Mutating a nanobody against a Paracoccus solute binding protein

The target is the transferrin-binding protein-like solute binding protein from Paracoccus: MGLLEDWENAPYTTVSQMPQTGTATYRGVAMYGEGEVLSSAEMQANFANDSISGRLHNFQAQNGTPISGEVAIRNGVITGAEYSATLAGQLSAAGERASVSGTAYGDFSGRQAEIVDGSISAQVETSYGTEYVSGEMILKR

The starting nanobody, numbered sequentially along its chain, is: QVQLVESGGGLVQPGRSLRLSCAASGYIFYPARMAWYRQAPGKQRELVASIRGSRKTKYADSVKGRFTISRDNGKNTVYLQMNSLKPEDTAVYYCNVYGTDYWGQGTQVTVSS

Predicted structure:
Amino acid sequence: MGLLEDWENAPYTTVSQMPQTGTATYRGVAMYGEGEVLSSAEMQANFANDSISGRLHNFQAQNGTPISGEVAIRNGVITGAEYSATLAGQLSAAGERASVSGTAYGDFSGRQAEIVDGSISAQVETSYGTEYVSGEMILKR
Amino acid sequence: QVQLVESGGGLVQPGRSLRLSCAASGYIFYPARMAWYRQAPGKQRELVASIRGSRKTKYADSVKGRFTISRDNGKNTVYLQMNSLKPEDTAVYYCNVYGTDYWGQGTQVTVSS
């Protein structure tokens, strides 16, 4: 059963089901635009202080253009069984540098918060201007 | 660019049902989160229901058990089945891609005897 199917079948984690202590590392994938770009995603949650952070990395364009760099998931706050965070980073593709900023919002799923998802809204600034990019990510521990 | 067109509103008596549809075009991806909001005159818009993927749904407490959100990803269409309608459900209902400025024009639902 793949990650997407696991996510579909996992109920939203209730507030009472959320861990109250400990940490967890979630790993998964993100898709951007209409699937033109993919990446790996990693997040670390600290349930004792309700923080979450991570990174988007290993970006891969469907057209084969190399992409280097990372985008940090920063200042994440867990509220109930949801979270919000900011994004910041730098990418390079085909000699063009891009500054990335934005937000991520998501939910935990599973009876022990085994899965975390996220919707990504980002601004990508290059010498050619600003592009707005959406993405979706799913991660599991 | 995403375009959203709602339909299915009308005037109905309390206790009756309506089914709203939202036809979407543009950048809507599974598992993007689609939502129904409503706005009564003089009130702020409120989230009624949302769906991510095929069946990960959330509902406002005031509609739980009466409303059902669903989607047909092959048709890029989101539905809101509204049963046991009450006068307090009277509002303009809007379809929205959650977290964005992409809104439909809305469809009026009026529940009155």
């Amino acid at each position: 059963m793949g990650l997407l199917e696991d996510w579909e079948n996992a109920p939203y984690t209730t507030v009472s089901q959320m861990p109250q202590t400990g940490t967890a590392t979630y790993r998964g994938v993100a898709m951007y635009g209409e699937g033109e770009v993919l990446s790996s995603a990693e997040m670390q949650a600290n349930f004792a202080n309700d923080s979450i952070s991570g990174r988007l990395h290993n970006f891969q364009a469907q057209n084969g253009t190399p992409i280097s760099g990372e985008v940090a998931i920063r200042n994440g706050v867990i509220t109930g069984a949801e979270y919000s965070a900011t994004l910041a980073g730098q990418l390079s593709a085909a000699g063009e540098r891009a500054s990335v900023s934005g937000t991520a919002y998501g939910d935990f799923s599973g009876r022990q918060a085994e899965i975390v998802d996220g919707s990504i809204s980002a601004q990508v600034e290059t010498s050619y201007g600003t592009e707005y990019v959406s993405g979706e990510m799913i991660l599991k521990r | 660019q995403v375009q959203l067109v709602e339909s299915g509103g009308g005037l109905v008596q309390p206790g009756r049902s309506l089914r709203l549809s939202c036809a979407a075009s543009g950048y809507i991806f599974y598992p993007a989160r689609m939502a129904w909001y409503r706005q009564a005159p003089g009130k702020q818009r409120e989230l009624v229901a949302s769906i991510r993927g095929s069946r990960k749904t959330k509902y406002a407490d005031s509609v739980k058990g009466r409303f059902t959100i669903s989607r047909d990803n092959g048709k890029n269409t989101v539905y809101l089945q509204m049963n046991s309608l009450k006068p307090e459900d009277t509002a303009v209902y809007y379809c929205n891609v959650y977290g964005t400025d992409y809104w439909g024009q809305g469809t009026q639902v009026t529940v009155s005897s």

Every structure here, and every gain or loss in binding, is computed rather than measured.

1. Q: How do P31I in CDR1 and Y98R in CDR3 change affinity for the target? A: They probably lower it sharply. In the baseline, the best design so far, the binder's Pro31 rests against target Glu136, while its Tyr98 has no stable partner. The mutant cannot be placed reliably, and the old contacts do not explain so large a drop.

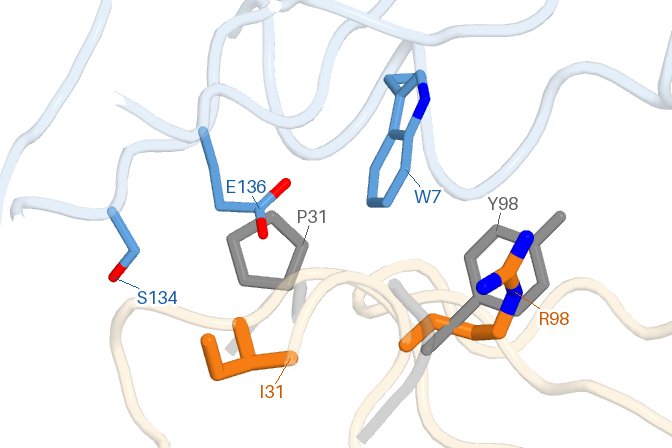
P31I and Y98R are overlaid on the baseline pose near target Trp7, Ser134 and Glu136, with old side chains gray, new ones orange and target residues blue. Here and below, any dashes link polar atoms that lie close in one sampled model; some don't hold up in repeat predictions, and the text doesn't count them.

2. Q: Would F29S, Y30F, R52G and G53Y make the binder worse or better? A: Worse, by prediction, with no dependable pose. In CDR2, Arg52 lies against target Trp7 and forms a salt bridge with Asp117, which glycine cannot do. That is the likeliest cost, since the other mutated residues touch the target lightly at most.

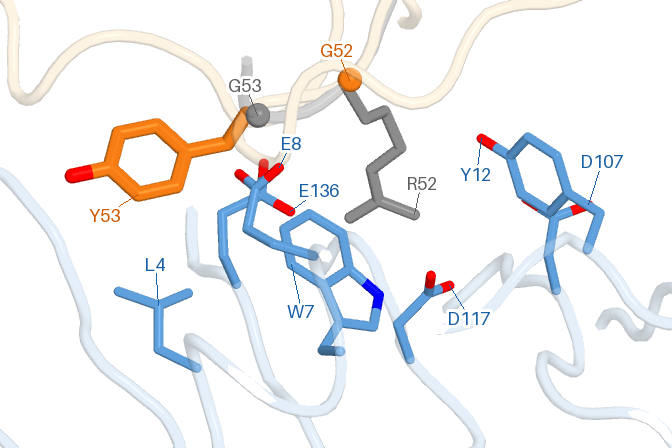
R52G and G53Y are overlaid on the baseline pose near target Trp7, Glu8 and Asp117.

3. Q: What is predicted for complex formation with Y30V and K56I? A: It is disfavoured, and the model finds no convincing pose. The binder's Tyr30 only grazes target Met31, but Lys56 in CDR2 lies along target Trp7 and Tyr12 and hydrogen-bonds to Ser109 and the backbone of Trp7 and Ala10. Isoleucine lacks both the reach and the amino group for this.

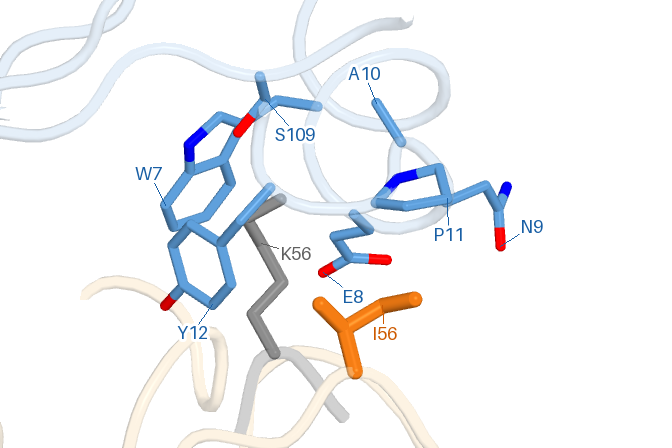
K56I is shown with target Trp7, Ala10, Tyr12 and Ser109.

4. Q: Does the mutant with R55N and K56Y hold the target more tightly? A: Seemingly not; its predicted grip loosens greatly, and its placement is uncertain. The binder's Arg55 has no lasting contact to lose, so suspicion falls on position 56. A rigid tyrosine ring probably cannot reproduce the hydrogen bonds of a flexible lysine.

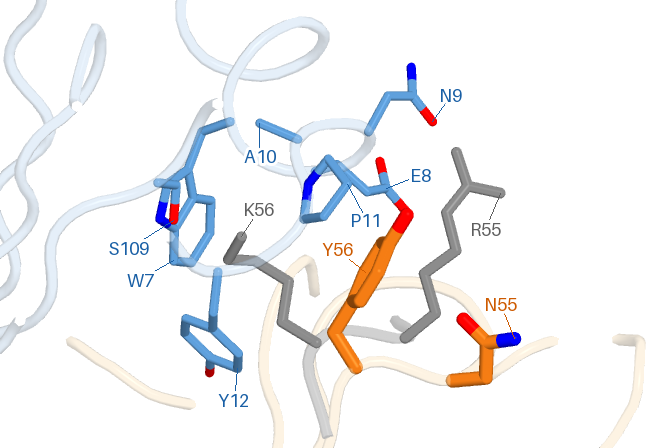
K56Y and R55N are shown with target Trp7, Asn9, Ala10 and Tyr12.

5. Q: Are P31L and S54E positive, negative or null for affinity? A: Positive, the model suggests, and this mutant becomes the baseline. The binder's Leu31 keeps proline's contact with target Glu136 and also reaches the hydrophobic Trp7 and Ile138. Glu54 hydrogen-bonds through its backbone to target Glu8, which serine only brushed. The pose shifts, letting binder Arg55 bond to Glu8 too, while Arg52 settles against target Asp117 and bonds to the Gly118 backbone. Either mutation could drive the gain.

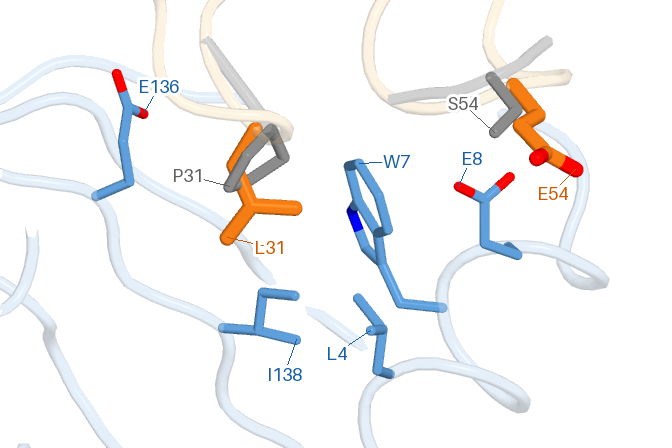
P31L and S54E are shown with target Trp7, Glu8, Glu136 and Ile138.

6. Q: How do L31K, G53K, E54K and R55Y change affinity? A: They probably lower it greatly, and no reliable pose remains. Lys31 brings a charge where leucine meets target Trp7 and Ile138. The other mutations alter the CDR2 stretch that bonds to target Glu8 and Asn9. Adding positive charge, it appears, is not enough to suit this acidic surface.

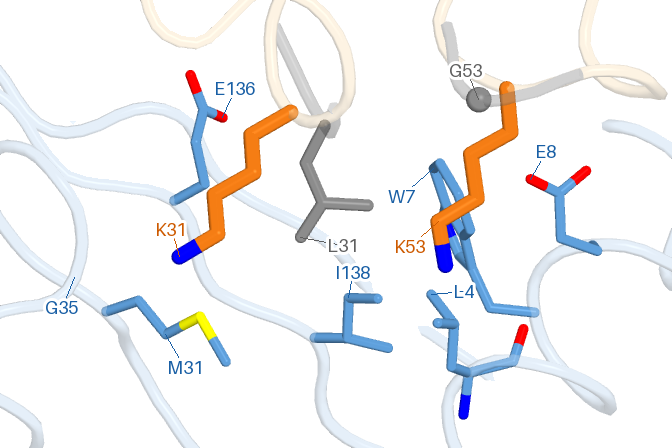
L31K and G53K are overlaid on the baseline pose near target Trp7, Glu8 and Ile138.

7. Q: Would Y30Q, K56R, T57L and K58H make binding worse or better? A: Much worse, by prediction, with no trustworthy pose. The binder's Tyr30 now touches target Leu4 and bonds to Glu8, while Thr57 contributes little. Lys58 forms salt bridges with target Glu82 and Asp107, which a mostly neutral histidine would struggle to keep. Arginine preserves the charge at 56 but may fit lysine's site poorly.

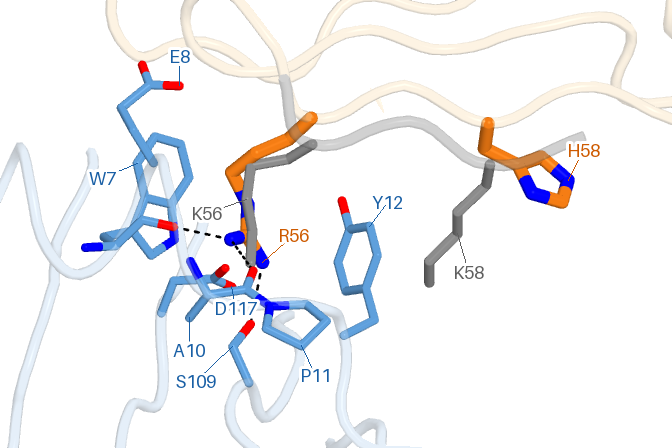
K56R and K58H are shown with target Trp7, Ala10, Tyr12 and Ser109.

8. Q: What is predicted for complex formation with F29W, R52Y, E54M and R55N? A: It is disfavoured. The binder's Trp29 adds contacts with target Tyr32 and Gly33, and Met54 and Asn55 keep their backbone bonds to Glu8, though the bond to Asn9 goes. Tyr52 still lies against target Trp7 but gives up arginine's salt bridges to Asp117 and Glu136. The lost charge pairing plausibly outweighs the added packing.

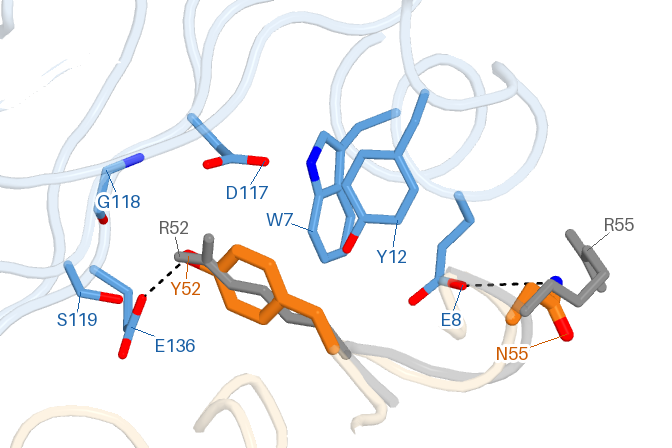
R52Y and R55N are shown with target Trp7, Glu8, Asp117 and Glu136.

9. Q: Does the mutant with L31I, R55K, T57I and Y98R hold on more tightly? A: Seemingly yes, in the model, and it becomes the baseline. The binder's Arg98 keeps tyrosine's contact with target Tyr105, reaches Ser119 and forms a salt bridge with Asp107, while binder Arg33 loses its own bridge to that residue. Ile31 keeps leucine's partners, Lys55 adds packing against target Glu8, and Ile57 stays peripheral. Arg98 may explain the gain, but it is not tested alone. Ile31 and Arg98 fare badly together in mutant 1, so their value seems to depend on the surrounding sequence.

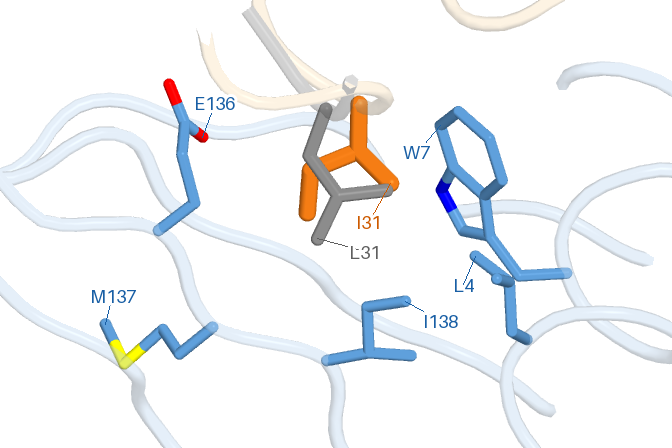
L31I is shown with target Trp7, Glu136 and Ile138.

10. Q: Are R52M and G99M positive, negative or null for affinity? A: Strongly negative, most likely, and the pose becomes unreliable. Methionine could lie against target Trp7, but cannot replace the salt bridges from binder Arg52 to target Asp107 and Asp117. A side chain at 99 might also crowd target Ser121, which glycine just touches.

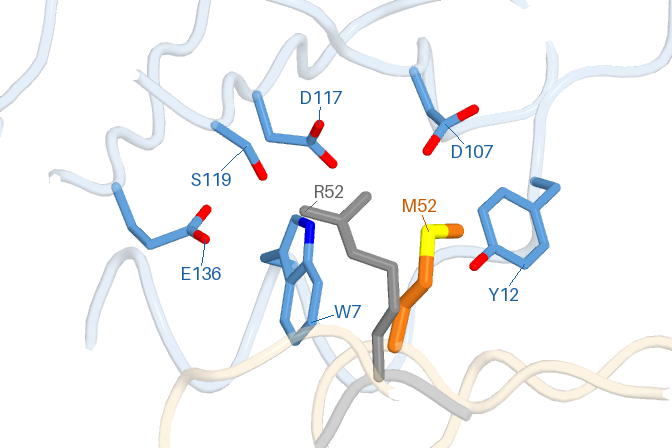
R52M is overlaid on the baseline pose near target Trp7, Asp107 and Asp117.

11. Q: How do R52P and K58M change affinity? A: They probably lower it steeply, leaving no credible pose. Together they remove the CDR2 charges that pair with target Glu82, Asp107 and Asp117. Proline may also distort the loop.

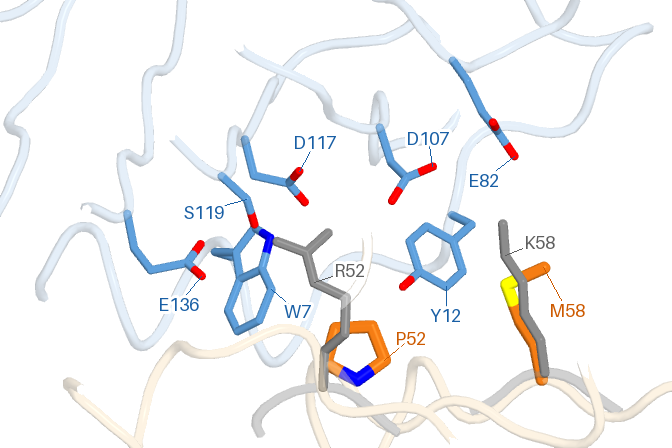
R52P and K58M are shown with target Tyr12, Glu82, Asp107 and Asp117.

12. Q: Would T100P and Y102V in CDR3 make the binder worse or better? A: Better, by prediction, and both pass into the baseline. Neither original residue has a stable contact. Pro100 now rests against target Ser134, while Val102 still has no regular partner. In CDR1, Phe29 gains target Glu34 and Gly35, and Ala32 meets Glu136. A stiffer CDR3 may help seat the binder, though the two mutations cannot be separated.

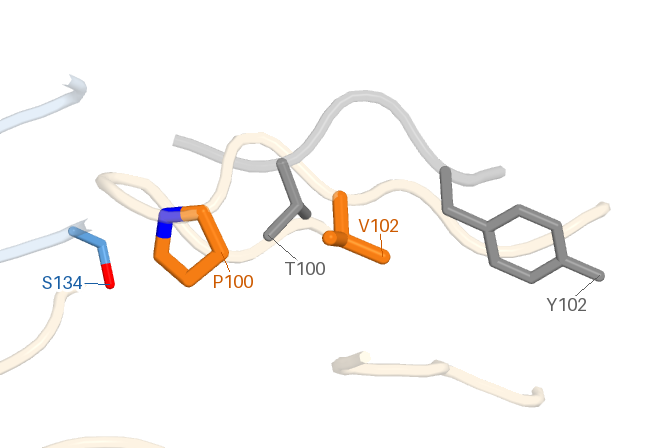
T100P and Y102V are shown with target Ser134.

13. Q: What is predicted for complex formation with K55R and R98V? A: It is disfavoured. The binder's Arg55 keeps lysine's contacts with target Glu8 and Asn9. Val98, however, merely skims target Ser119, losing arginine's hydrogen bond there, its packing on Tyr105 and its salt bridge to Asp107. That points to position 98 as the cause.

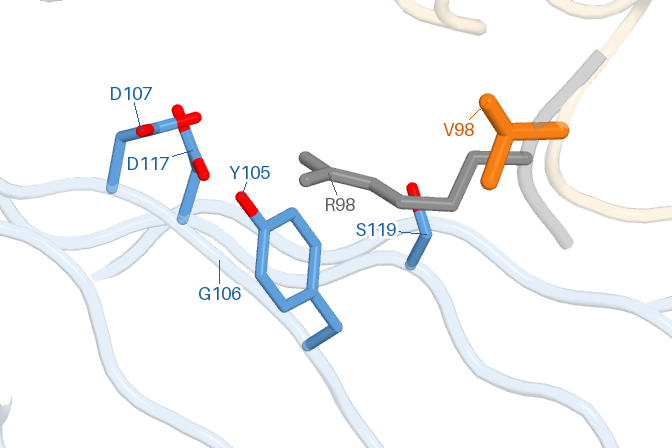
R98V is shown with target Tyr105, Asp107 and Ser119.

14. Q: Does the mutant with I31W and K56L hold on more tightly? A: Seemingly not; its predicted grip loosens and it adopts a different pose. The binder's Trp31 leaves target Trp7, Glu136 and Ile138 for Tyr105, Ser119 and Ser121. Leu56 takes over the vacated patch, with none of lysine's hydrogen bonds. The new packing apparently does not make up for them.

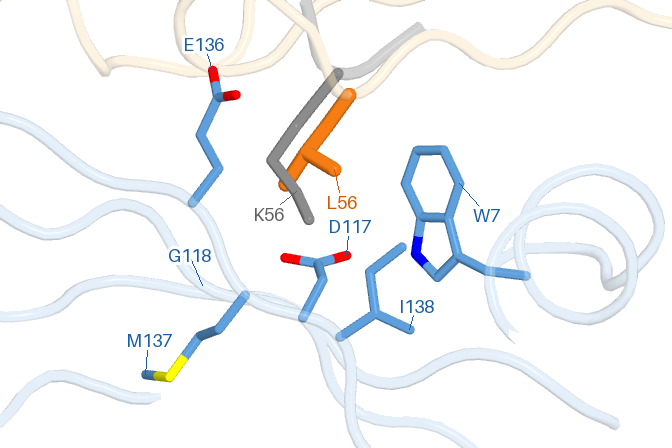
K56L is shown near target Trp7, Glu136 and Ile138, with the old binder overlaid on the new pose.

15. Q: Are F29I and K58R positive, negative or null for affinity? A: Strongly negative, most likely. The binder's Phe29 covers target Met31 through Gly35, plus Gly135 and Glu136, whereas Ile29 holds none of them steadily. Arg58 retains lysine's contacts, so the missing ring is the likelier cause. New bonds from binder Tyr27 to target Gly135 and Glu136 do not appear to compensate.

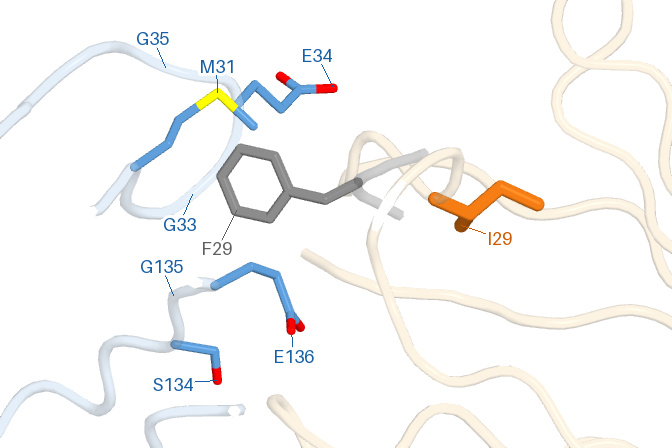
F29I is shown with target Met31, Gly33, Gly35 and Glu136.

16. Q: How do Y30N, R52P, K56L and R98H change affinity? A: They probably lower it greatly, and the pose changes. The binder's Asn30 loses target Glu8, Pro52 forfeits arginine's salt bridges, and His98 only brushes target Glu82 and Asp107. Leu56 again moves to target Trp7, Glu136 and Ile138. With so many polar contacts gone, no single mutation can be blamed.

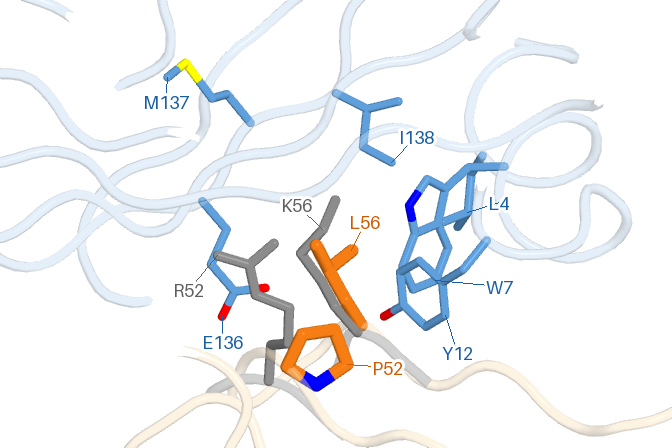
K56L and R52P are shown near target Trp7, Glu136 and Ile138, with the old binder overlaid on the new pose.

The best design is mutant 12, which carries P31I, S54E, R55K, T57I, Y98R, T100P and Y102V. It has a confidently modelled interface and is predicted to bind far better than the starting nanobody.

Its sequence is: QVQLVESGGGLVQPGRSLRLSCAASGYIFYIARMAWYRQAPGKQRELVASIRGEKKIKYADSVKGRFTISRDNGKNTVYLQMNSLKPEDTAVYYCNVRGPDVWGQGTQVTVSS

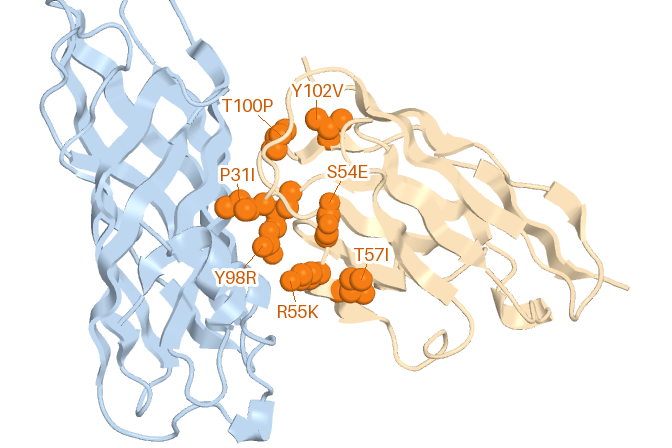
The final complex is shown with the target pale blue, the binder pale orange and the side chains that differ from the start as orange spheres.

The predictions favour a binder that meets this target's acidic residues with well-placed positive charges. Binder Arg52 pairs with target Asp107, Asp117 and Glu136, Lys58 with Glu82 and Asp107, and Arg98 with Asp107. Lysine is favoured at 56, where it lies along target Trp7 and Tyr12 and donates hydrogen bonds to the backbone and Ser109. Every mutant that replaces it fares worse, though each carries other mutations too.

The models also favour an aromatic ring at binder position 29, over target Met31 to Gly35, and leucine or isoleucine at 31, against Trp7 and Ile138. Binder Tyr30, the Glu54 backbone and Lys55 hold the target helix at Glu8 and Asn9, while Pro100 meets Ser134. The changes to avoid, on these predictions, are removing the charge at 52, 56, 58 or 98, losing the ring at 29, and placing a charged or very bulky side chain at 31.